Side-chain substitutions in a minibinder against a cytochrome c domain protein

The target was a cytochrome c domain-containing protein from Pseudomonadota. Its binding site spanned helices and neighboring loops, mixing leucines and tyrosines with charged side chains, and the binder was a 76-residue protein that faced it with four strands and their loops. None of these binders was made or tested in a lab, so every structure and outcome is a prediction.

Target sequence: MRSRSLRLFFASLLGALACTARAAPHTVPDTLDQRLLACATCHARVDGRGNPVNDSFYPRLQGKPAGYLYHQLLNFRDGRRQYPLMTYLVDHLPDAYLREIAQHFAALPPTVLPPQPSGLSAAALERGRRLVVDGDAARKIPACVACHGARLTGVQPNIPGLLGLPRDYVNAQFGAWRNKVRRAHAPDCMADITARLSLEDVSAISGWLAAQPMPPDPRPADAIARPLPLACGSDPEAR

Starting binder: MSIRVEDVDKEDFEIIKMVAKIPSVEGDIKFQHAKHKESGKHYVLVTQYDEDEDDYVIKALLQINEDLSIKFDRAR

Backbone model:
């Protein structure tokens, strides 16, 4: 039980004596620490056994690249990435404050999450593996590793990892890009890639990615090893 | 932490609407647009059901703009 009700009880009894001495109205400051509590309520959940919750709607943020997190906050605030609750929570925040939030989560250790078997056939998993590792040059689909890192853990400062994500979350992001409810600064690389993928390709990619164990060092790579295969507005210096 | 949500009560707020309710095995989480009665400022009041208290307890407060008519519907 919080001590507030006892404090209010004594304040009510002493309040008859102290009502005339009450200071300025009680206000709750809008501070970084307070916002971080609200962020963690959805993005840092644990179950009843203390295990991290790997939720399809509220992804874990810890250890993701700061530039990626910052760009997502901008996209939610400015309407490029449509998710009403996130927009509601960040709508009035200036760019510098969004950078502070992004930097906080990026500095936390990444969450290591177990692989999630998909139930896909061996042929479907091989299709996913080939698209992720090799791409498909005939359809102008770059390998996912060419942007997201050889270990698929992402690349600083702007490119997220793909391992440990719930399969349904990955599917939902492809759907959101396809339906233009998730957009990024032009040229929007992931929207362009999504437009080149069939639904069967998406299912194979998401199933294969979800089934992969996270590497012992799940941190993003410090830099991209080669120029990106596409111009990307979210990573303008990587070319 | 320099700010403690334990220094405010739910009764200090006028609830304007439910923004979201999120199921959780550790207690459901509510996000409510609320107006702080004394200051007139608007917040998202974040509460979570606490089994020991048999009630929703405040987890966070986030100041927001009071005019939300153009932001988004409540469908989240």
């Amino acid at each position: 039980m919080r001590s507030r009700s006892l404090r209010l009880f004594f304040a009510s009894l002493l309040g008859a004596l102290a009502c005339t001495a009450r200071a300025a109205p009680h206000t709750v400051p809008d501070t970084l620490d307070q916002r971080l509590l609200a962020c963690a309520t959805c993005h840092a959940r644990v179950d009843g056994r203390g295990n991290p919750v790997n939720d399809s709607f509220y992804p874990r943020l810890q250890g993701k690249p700061a530039g990626y997190l910052y760009h997502q906050l901008l996209n939610f605030r400015d309407g490029r990435r449509q998710y009403p609750l996130m927009t509601y929570l960040v709508d009035h925040l200036p760019d510098a404050y969004l950078r502070e939030i992004a930097q906080h989560f990026a500095a936390l250790p990444p969450t290591v999450l177990p692989p999630q078997p998909s139930g896909l056939s061996a042929a479907a998993l091989e299709r996913g593996r080939r698209l992720v590792v090799d791409g498909d040059a005939a359809r102008k689909i770059p390998a996912c590793v060419a942007c997201h890192g050889a270990r698929l853990t992402g690349v600083q400062p702007n490119i997220p990892g793909l391992l440990g994500l719930p399969r349904d979350y990955v599917n939902a992001q492809f759907g959101a890009w396809r339906n233009k409810v998730r957009r990024a600064h032009a040229p929007d690389c992931m929207a362009d890639i999504t437009a080149r993928l069939s639904l069967e390709d998406v299912s194979a990619i998401s199933g294969w990615l979800a089934a992969q164990p996270m590497p012992p060092d799940p941190r993003p790579a410090d830099a991209i090893a080669r120029p990106l295969p596409l111009a990307c507005g979210s990573d303008p210096e990587a070319r | 932490m320099s700010i403690r949500v334990e220094d405010v009560d739910k009764e200090d707020f006028e609830i304007i609407k439910m923004v979201a309710k999120i199921p959780s095995v550790e207690g459901d989480i509510k996000f409510q647009h609320a107006k702080h009665k004394e200051s007139g400022k608007h917040y998202v009041l974040v509460t979570q059901y606490d089994e020991d208290e048999d009630d929703y307890v405040i987890k966070a407060l986030l100041q927001i703009n009071e005019d939300l008519s153009i932001k988004f519907d409540r469908a989240r």

Each round made two substitutions in the binder, always on the best design so far.

Round 1. Phe31Arg and Leu62Phe changed two strand residues. Phe31 had rested against target Cys42, Leu85 and Leu89, and Leu62 against target Arg35, Ala38 and Leu89. Following these substitutions, the binder was predicted to bind more weakly, and both were dropped. The variant could not be placed reliably on the target. A charge in a greasy patch or crowding by the larger ring could have been responsible.

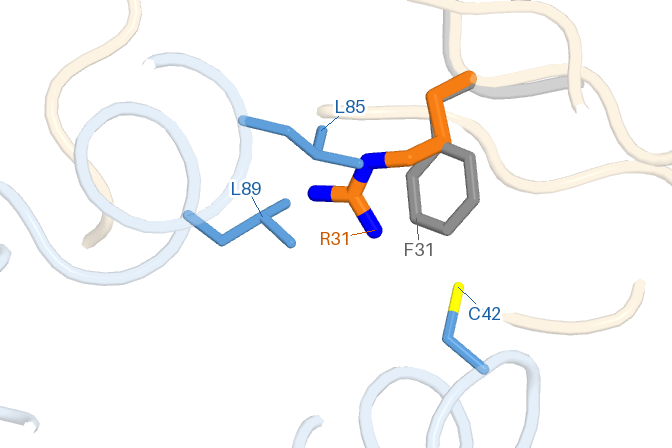
Phe31Arg laid onto the earlier pose beside target Cys42, Leu85 and Leu89, with the old side chain gray, the new one orange and target residues blue. Dashes in these pictures mark polar contacts in a single prediction; the description keeps to bonds found in a majority of the models.

Round 2. Glu26Asp shortened a loop residue that had touched target Asp47 and hydrogen-bonded to the backbone of target Gly48, while Glu53Arg reversed a charge with no steady partner. The pair seemed inconsequential for predicted binding and was not kept. Asp26 only grazed target Val46 and Gly48, and Arg53 stayed unengaged, suggesting that the hydrogen bond had been worth little.

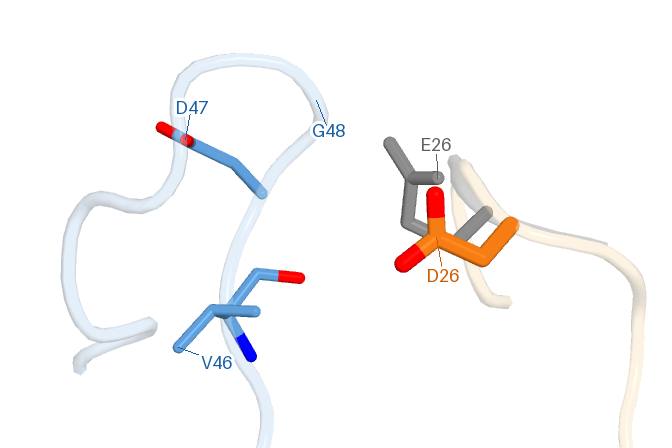
Glu26Asp beside target Val46, Asp47 and Gly48.

Round 3. Ile3Ser and His36Thr replaced residues that had brushed target Gln34 and His26, respectively. Relative to the starting design, this variant probably bound about the same, according to the prediction, and the start was retained. Ser3 had no lasting contact, and Thr36 still brushed target His26. Such glancing contacts presumably left little to lose.

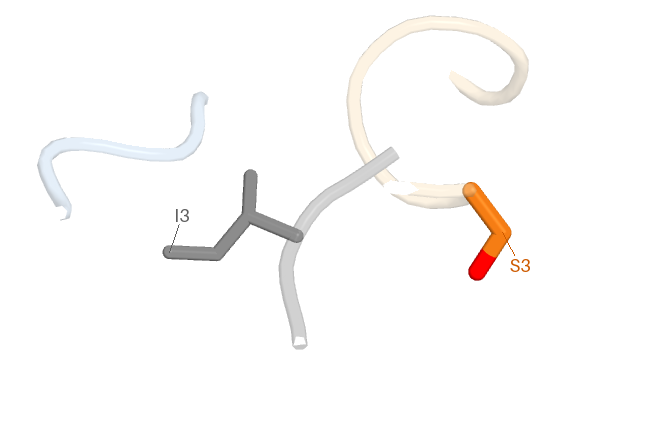
Ile3Ser, with the old binder laid onto the new pose.

Round 4. Glu6Asp shortened a loop residue with no steady contact, and Ile64Leu reshaped a strand residue lying against target Tyr88. Predicted binding went up sharply, making this the best design so far. Asp6 had no steady contact either, and Leu64 only skimmed target Tyr88, but the whole binder shifted. Its Ile3 now met target His26 and Thr27, pairing backbones with the latter. Moving the branch point of side chain 64 may have let the binder settle differently, though the contacts did not explain so large a gain or show which substitution caused it.

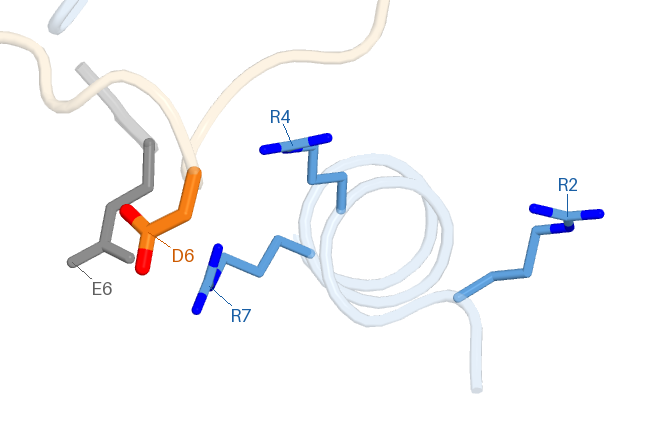
Glu6Asp with target Arg2, Arg4 and Arg7.

Round 5. Lys71Leu and Arg74Leu removed two positive charges from the binder's tail. The backbone of Lys71 had hydrogen-bonded to target Arg35, while Arg74 had lain against target Tyr97 and formed a salt bridge with target Glu100. With these substitutions, the binder was expected to bind far less avidly, and neither was kept. No dependable pose emerged. Leucine cannot form a salt bridge, so losing that pairing was a plausible cause, although position 71 may also have mattered.

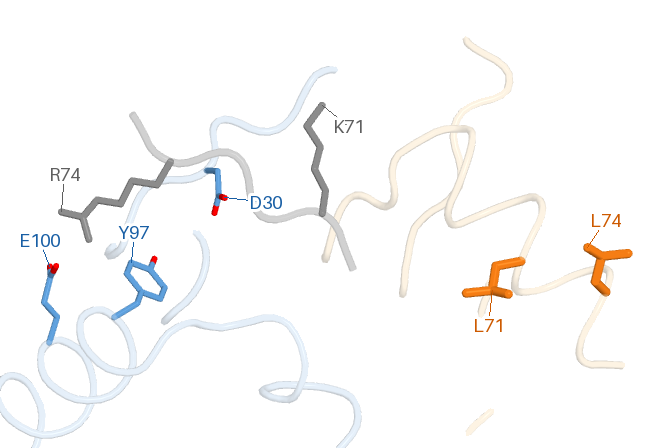
Arg74Leu and Lys71Leu laid onto the earlier pose, with target Asp30, Tyr97 and Glu100.

Round 6. Leu61Tyr enlarged a strand residue touching target Val28, and Ile70Val trimmed a loop residue nestled among target Tyr88, Leu89 and His92. By the model's reckoning, the variant was a much weaker binder than the best design so far, and it was set aside. Tyr61 reached target Val28, Pro29 and Gln34, but Val70 held only target Leu89. The pose shifted, and binder Ile3 lost its hold on target His26 and Thr27. Valine may have underfilled its niche, or the tyrosine may have pushed the binder out of place.

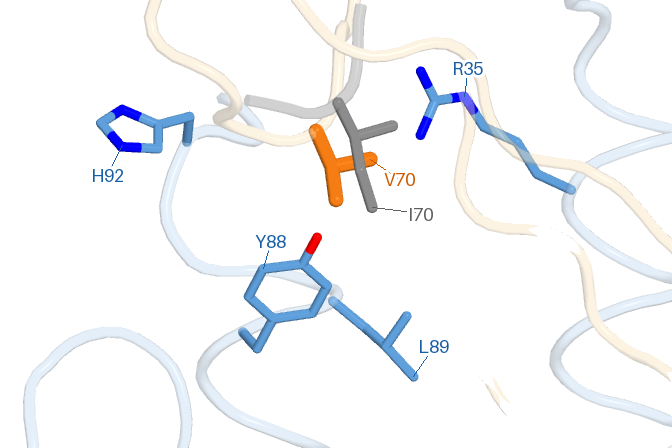
Ile70Val among target Arg35, Tyr88, Leu89 and His92.

Round 7. Val44Leu lengthened a strand residue resting on target Tyr88, and Leu68Gly removed a loop side chain that had grazed the same tyrosine. Following these substitutions, the binder was predicted to bind more strongly, and both were carried forward. Leu44 stayed against the tyrosine, the backbone of Gly68 hydrogen-bonded to it, and binder Ala75 paired backbones with target Asp30. Glycine's flexibility may have let the loop offer its backbone, while leucine may have fitted the ring more snugly.

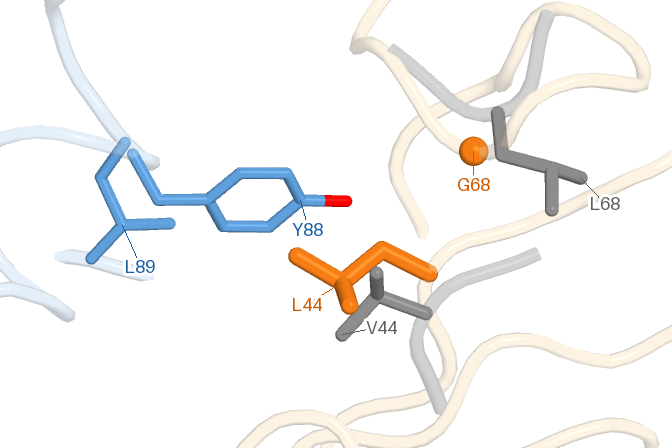
Val44Leu and Leu68Gly beside target Tyr88 and Leu89.

Round 8. Leu64Ala cut back the residue skimming target Tyr88, and Phe72Glu replaced a ring in the tail that had lain against target Leu93, Pro94 and Tyr97. Placed in the best design so far, the pair seemed unfavorable to modelled binding and was dropped. Ala64 lost steady contact, and Glu72 only brushed the ring's former partners and their neighbors. A carboxylate was probably a poor match for that largely nonpolar patch, though the smaller residue at 64 could have shared the blame.

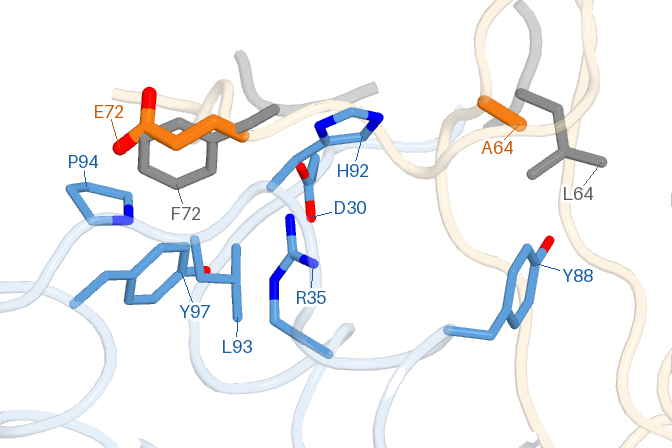
Phe72Glu and Leu64Ala with target residues including Tyr88, Leu93, Pro94 and Tyr97.

Round 9. Val25Ser changed a loop residue that had touched target Asp55 and bonded to it through the backbone, while Leu44Phe enlarged the residue against target Tyr88. Relative to the best design so far, this variant probably bound worse in the model, and it was not kept. Ser25 hydrogen-bonded to target Asp55, and Phe44 reached target Tyr88 and Leu89. However, binder Val19 lost target Tyr88, and binder Ala20 and Ile22 lost target Leu85. The bulky ring may have propped the first strand away from the helix.

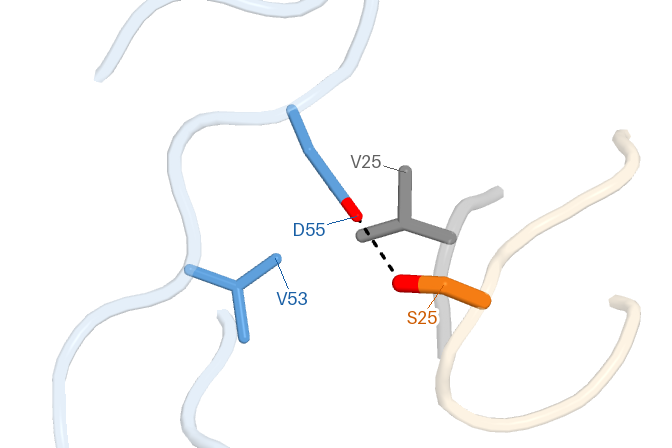
Val25Ser beside target Val53 and Asp55.

Round 10. Ser2Glu altered a residue lightly touching target Pro29 and Gln34, and Gln48Arg replaced a strand residue hydrogen-bonded to target Arg45. Computed binding stayed about where it was, so neither was adopted. Glu2 found no steady partner, while Arg48 lay against target Arg45, bringing like charges together. Surrounding water may have softened the repulsion.

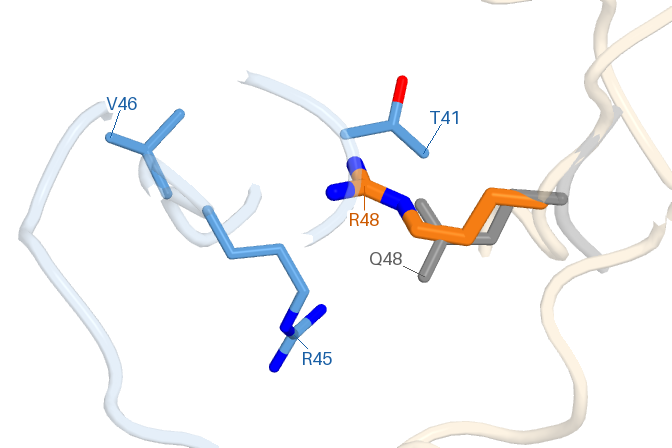
Gln48Arg with target Thr41, Arg45 and Val46.

Round 11. Ile22Val shortened a strand residue touching target Tyr58 and Leu85, and Gly68Ile added a branched side chain where the backbone had bonded to target Tyr88. With this pair, the binder was expected to bind much less avidly, and both were discarded. Val22 met target Cys42 and Tyr58, while Ile68 leaned on target Tyr88 without the hydrogen bond. The binder shifted, and its loop at 24 to 26 lost contacts with target Val53 and Asp55. As in round 7, glycine appeared to suit position 68 better than a bulky residue, though neither round isolated it.

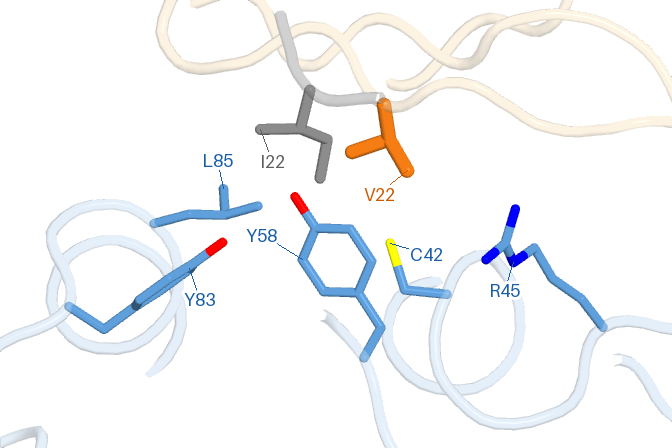
Ile22Val among target Cys42, Arg45, Tyr58, Tyr83 and Leu85.

Round 12. Lys17Arg and His36Tyr changed two strand residues with no steady target contact. By the model's reckoning, the variant was about as good a binder as the best design so far, which stayed in place. Neither new side chain engaged the target, the likely reason that so little changed.

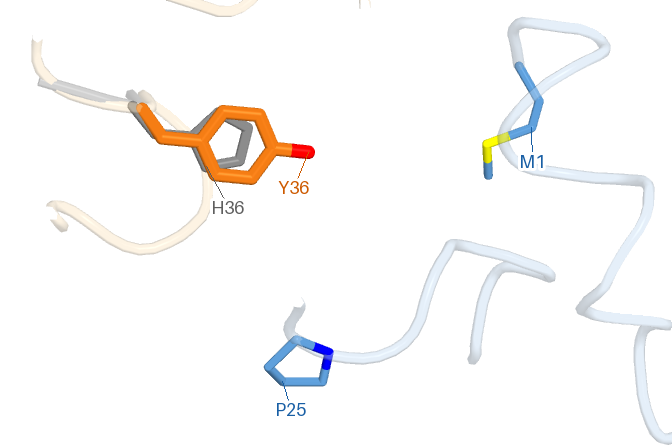
His36Tyr with target Met1 and Pro25.

Round 13. Glu26Met removed a charge lying against target Arg45, Asp47 and Val53, and Leu64Tyr put a ring where leucine had skimmed target Tyr88. Following these substitutions, the binder was predicted to bind far more weakly, and both were dropped. Met26 retained only target Asp47. Tyr64 pressed against target Tyr88 and hydrogen-bonded to it, but the pose shifted, separating binder Tyr43 from target Val28 and breaking backbone bonds to target Gln34 and Asp55. Making room for the ring may have cost more than its new bond repaid, although the lost glutamate could also have contributed.

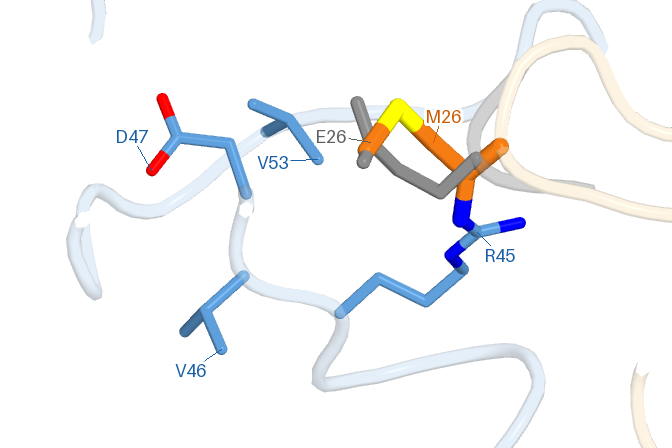
Glu26Met beside target Arg45, Val46, Asp47 and Val53.

Round 14. Val25Pro replaced the residue whose backbone had bonded to target Asp55, and Gln63Glu added a charge to a strand residue grazing target Thr27 and Val28. The pair seemed to make little difference to predicted binding and was not kept. Neither new residue held a steady contact, and binder Ser24 also lost its bond to target Asp55. Proline has no backbone NH to donate, so its tolerance here suggested that this bonding was dispensable.

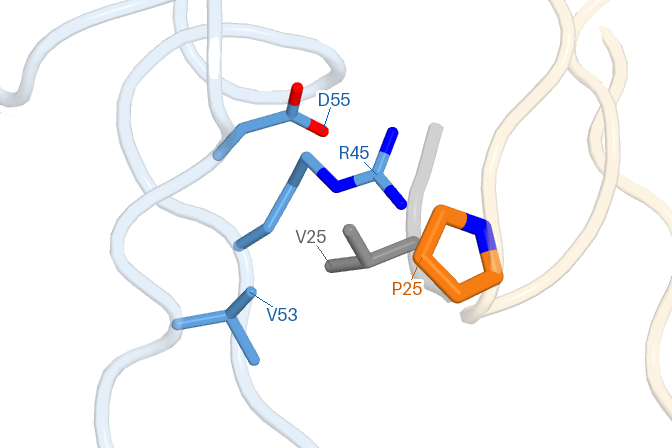
Val25Pro with target Arg45, Val53 and Asp55.

Round 15. Asp7Glu lengthened a loop residue with no steady partner, and Val25Glu put an acid where valine had touched target Asp55. Relative to the best design so far, the modelled variant probably bound about the same, and it was not adopted. Neither glutamate engaged the target. This further tolerance at position 25 pointed toward Leu44Phe as the likelier cause of the loss in round 9.

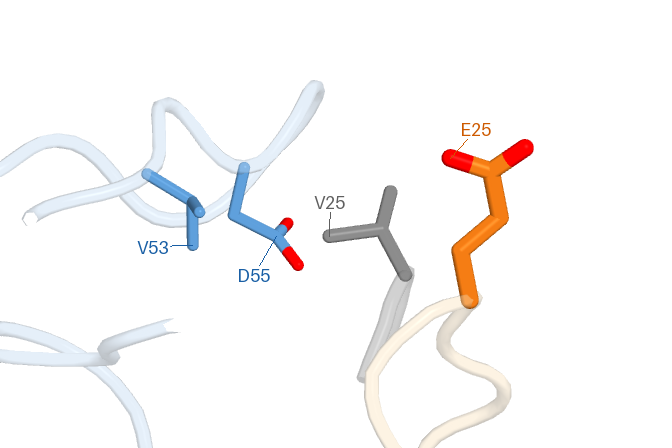
Val25Glu beside target Val53 and Asp55.

Round 16. His36Met changed a strand residue without steady contact, and Ala75Lys replaced the tail residue that had touched target Asp30 and paired backbones with it. Predicted binding more or less stayed put, and neither was kept. Met36 reached target His26, while Lys75 let go of the target. Either both contacts were minor or their effects cancelled.

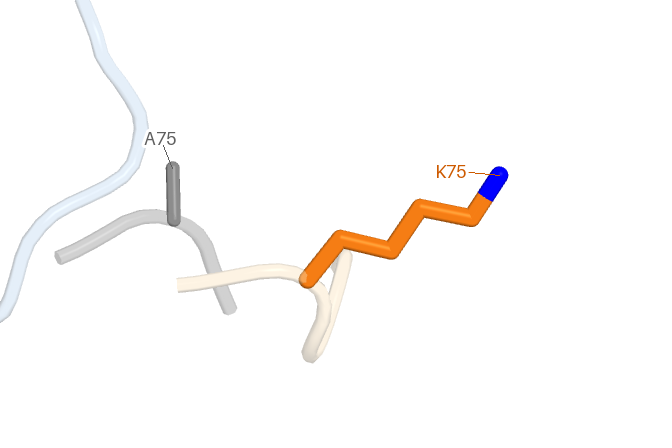
Ala75Lys, with the old binder laid onto the new pose.

The best design overall was the one from round 7, carrying Glu6Asp, Val44Leu, Ile64Leu and Leu68Gly. It was predicted to bind far better than the start, and its interface was modelled with confidence.

Final binder: MSIRVDDVDKEDFEIIKMVAKIPSVEGDIKFQHAKHKESGKHYLLVTQYDEDEDDYVIKALLQLNEDGSIKFDRAR

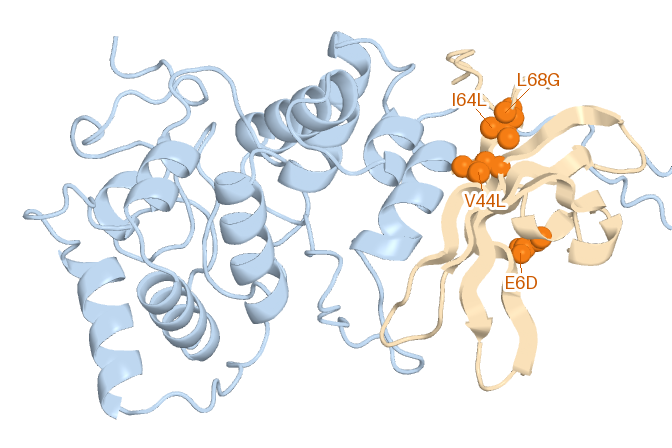
The final complex, with the target pale blue, the binder pale orange and the side chains that differ from the start as orange spheres.

Against this target, the predictions favored closely fitted nonpolar side chains over the helices. Binder Phe31 covered target Cys42, Leu85 and Leu89, with binder Ala20, Ile22, Ile29 and Leu62 extending the contact. Around target Tyr88, the preferred binder had Val19 and Ile70, medium-sized leucines at 44 and 64, and a glycine at 68 offering a backbone hydrogen bond. In the tail, the predictions favored an aromatic ring at 72 against target Leu93, Pro94 and Tyr97, and an arginine at 74 paired with target Glu100. Binder positions 25 and 36 accepted quite different residues.

Because substitutions came in pairs, blame for any single one remained an inference. With that caution, the predictions argued against a charge at binder position 31 or 72, aromatic bulk at 44, 61, 62 or 64, smaller side chains at 22, 64 or 70, a bulky residue at 68, and leucines in place of the positive charges at 71 and 74.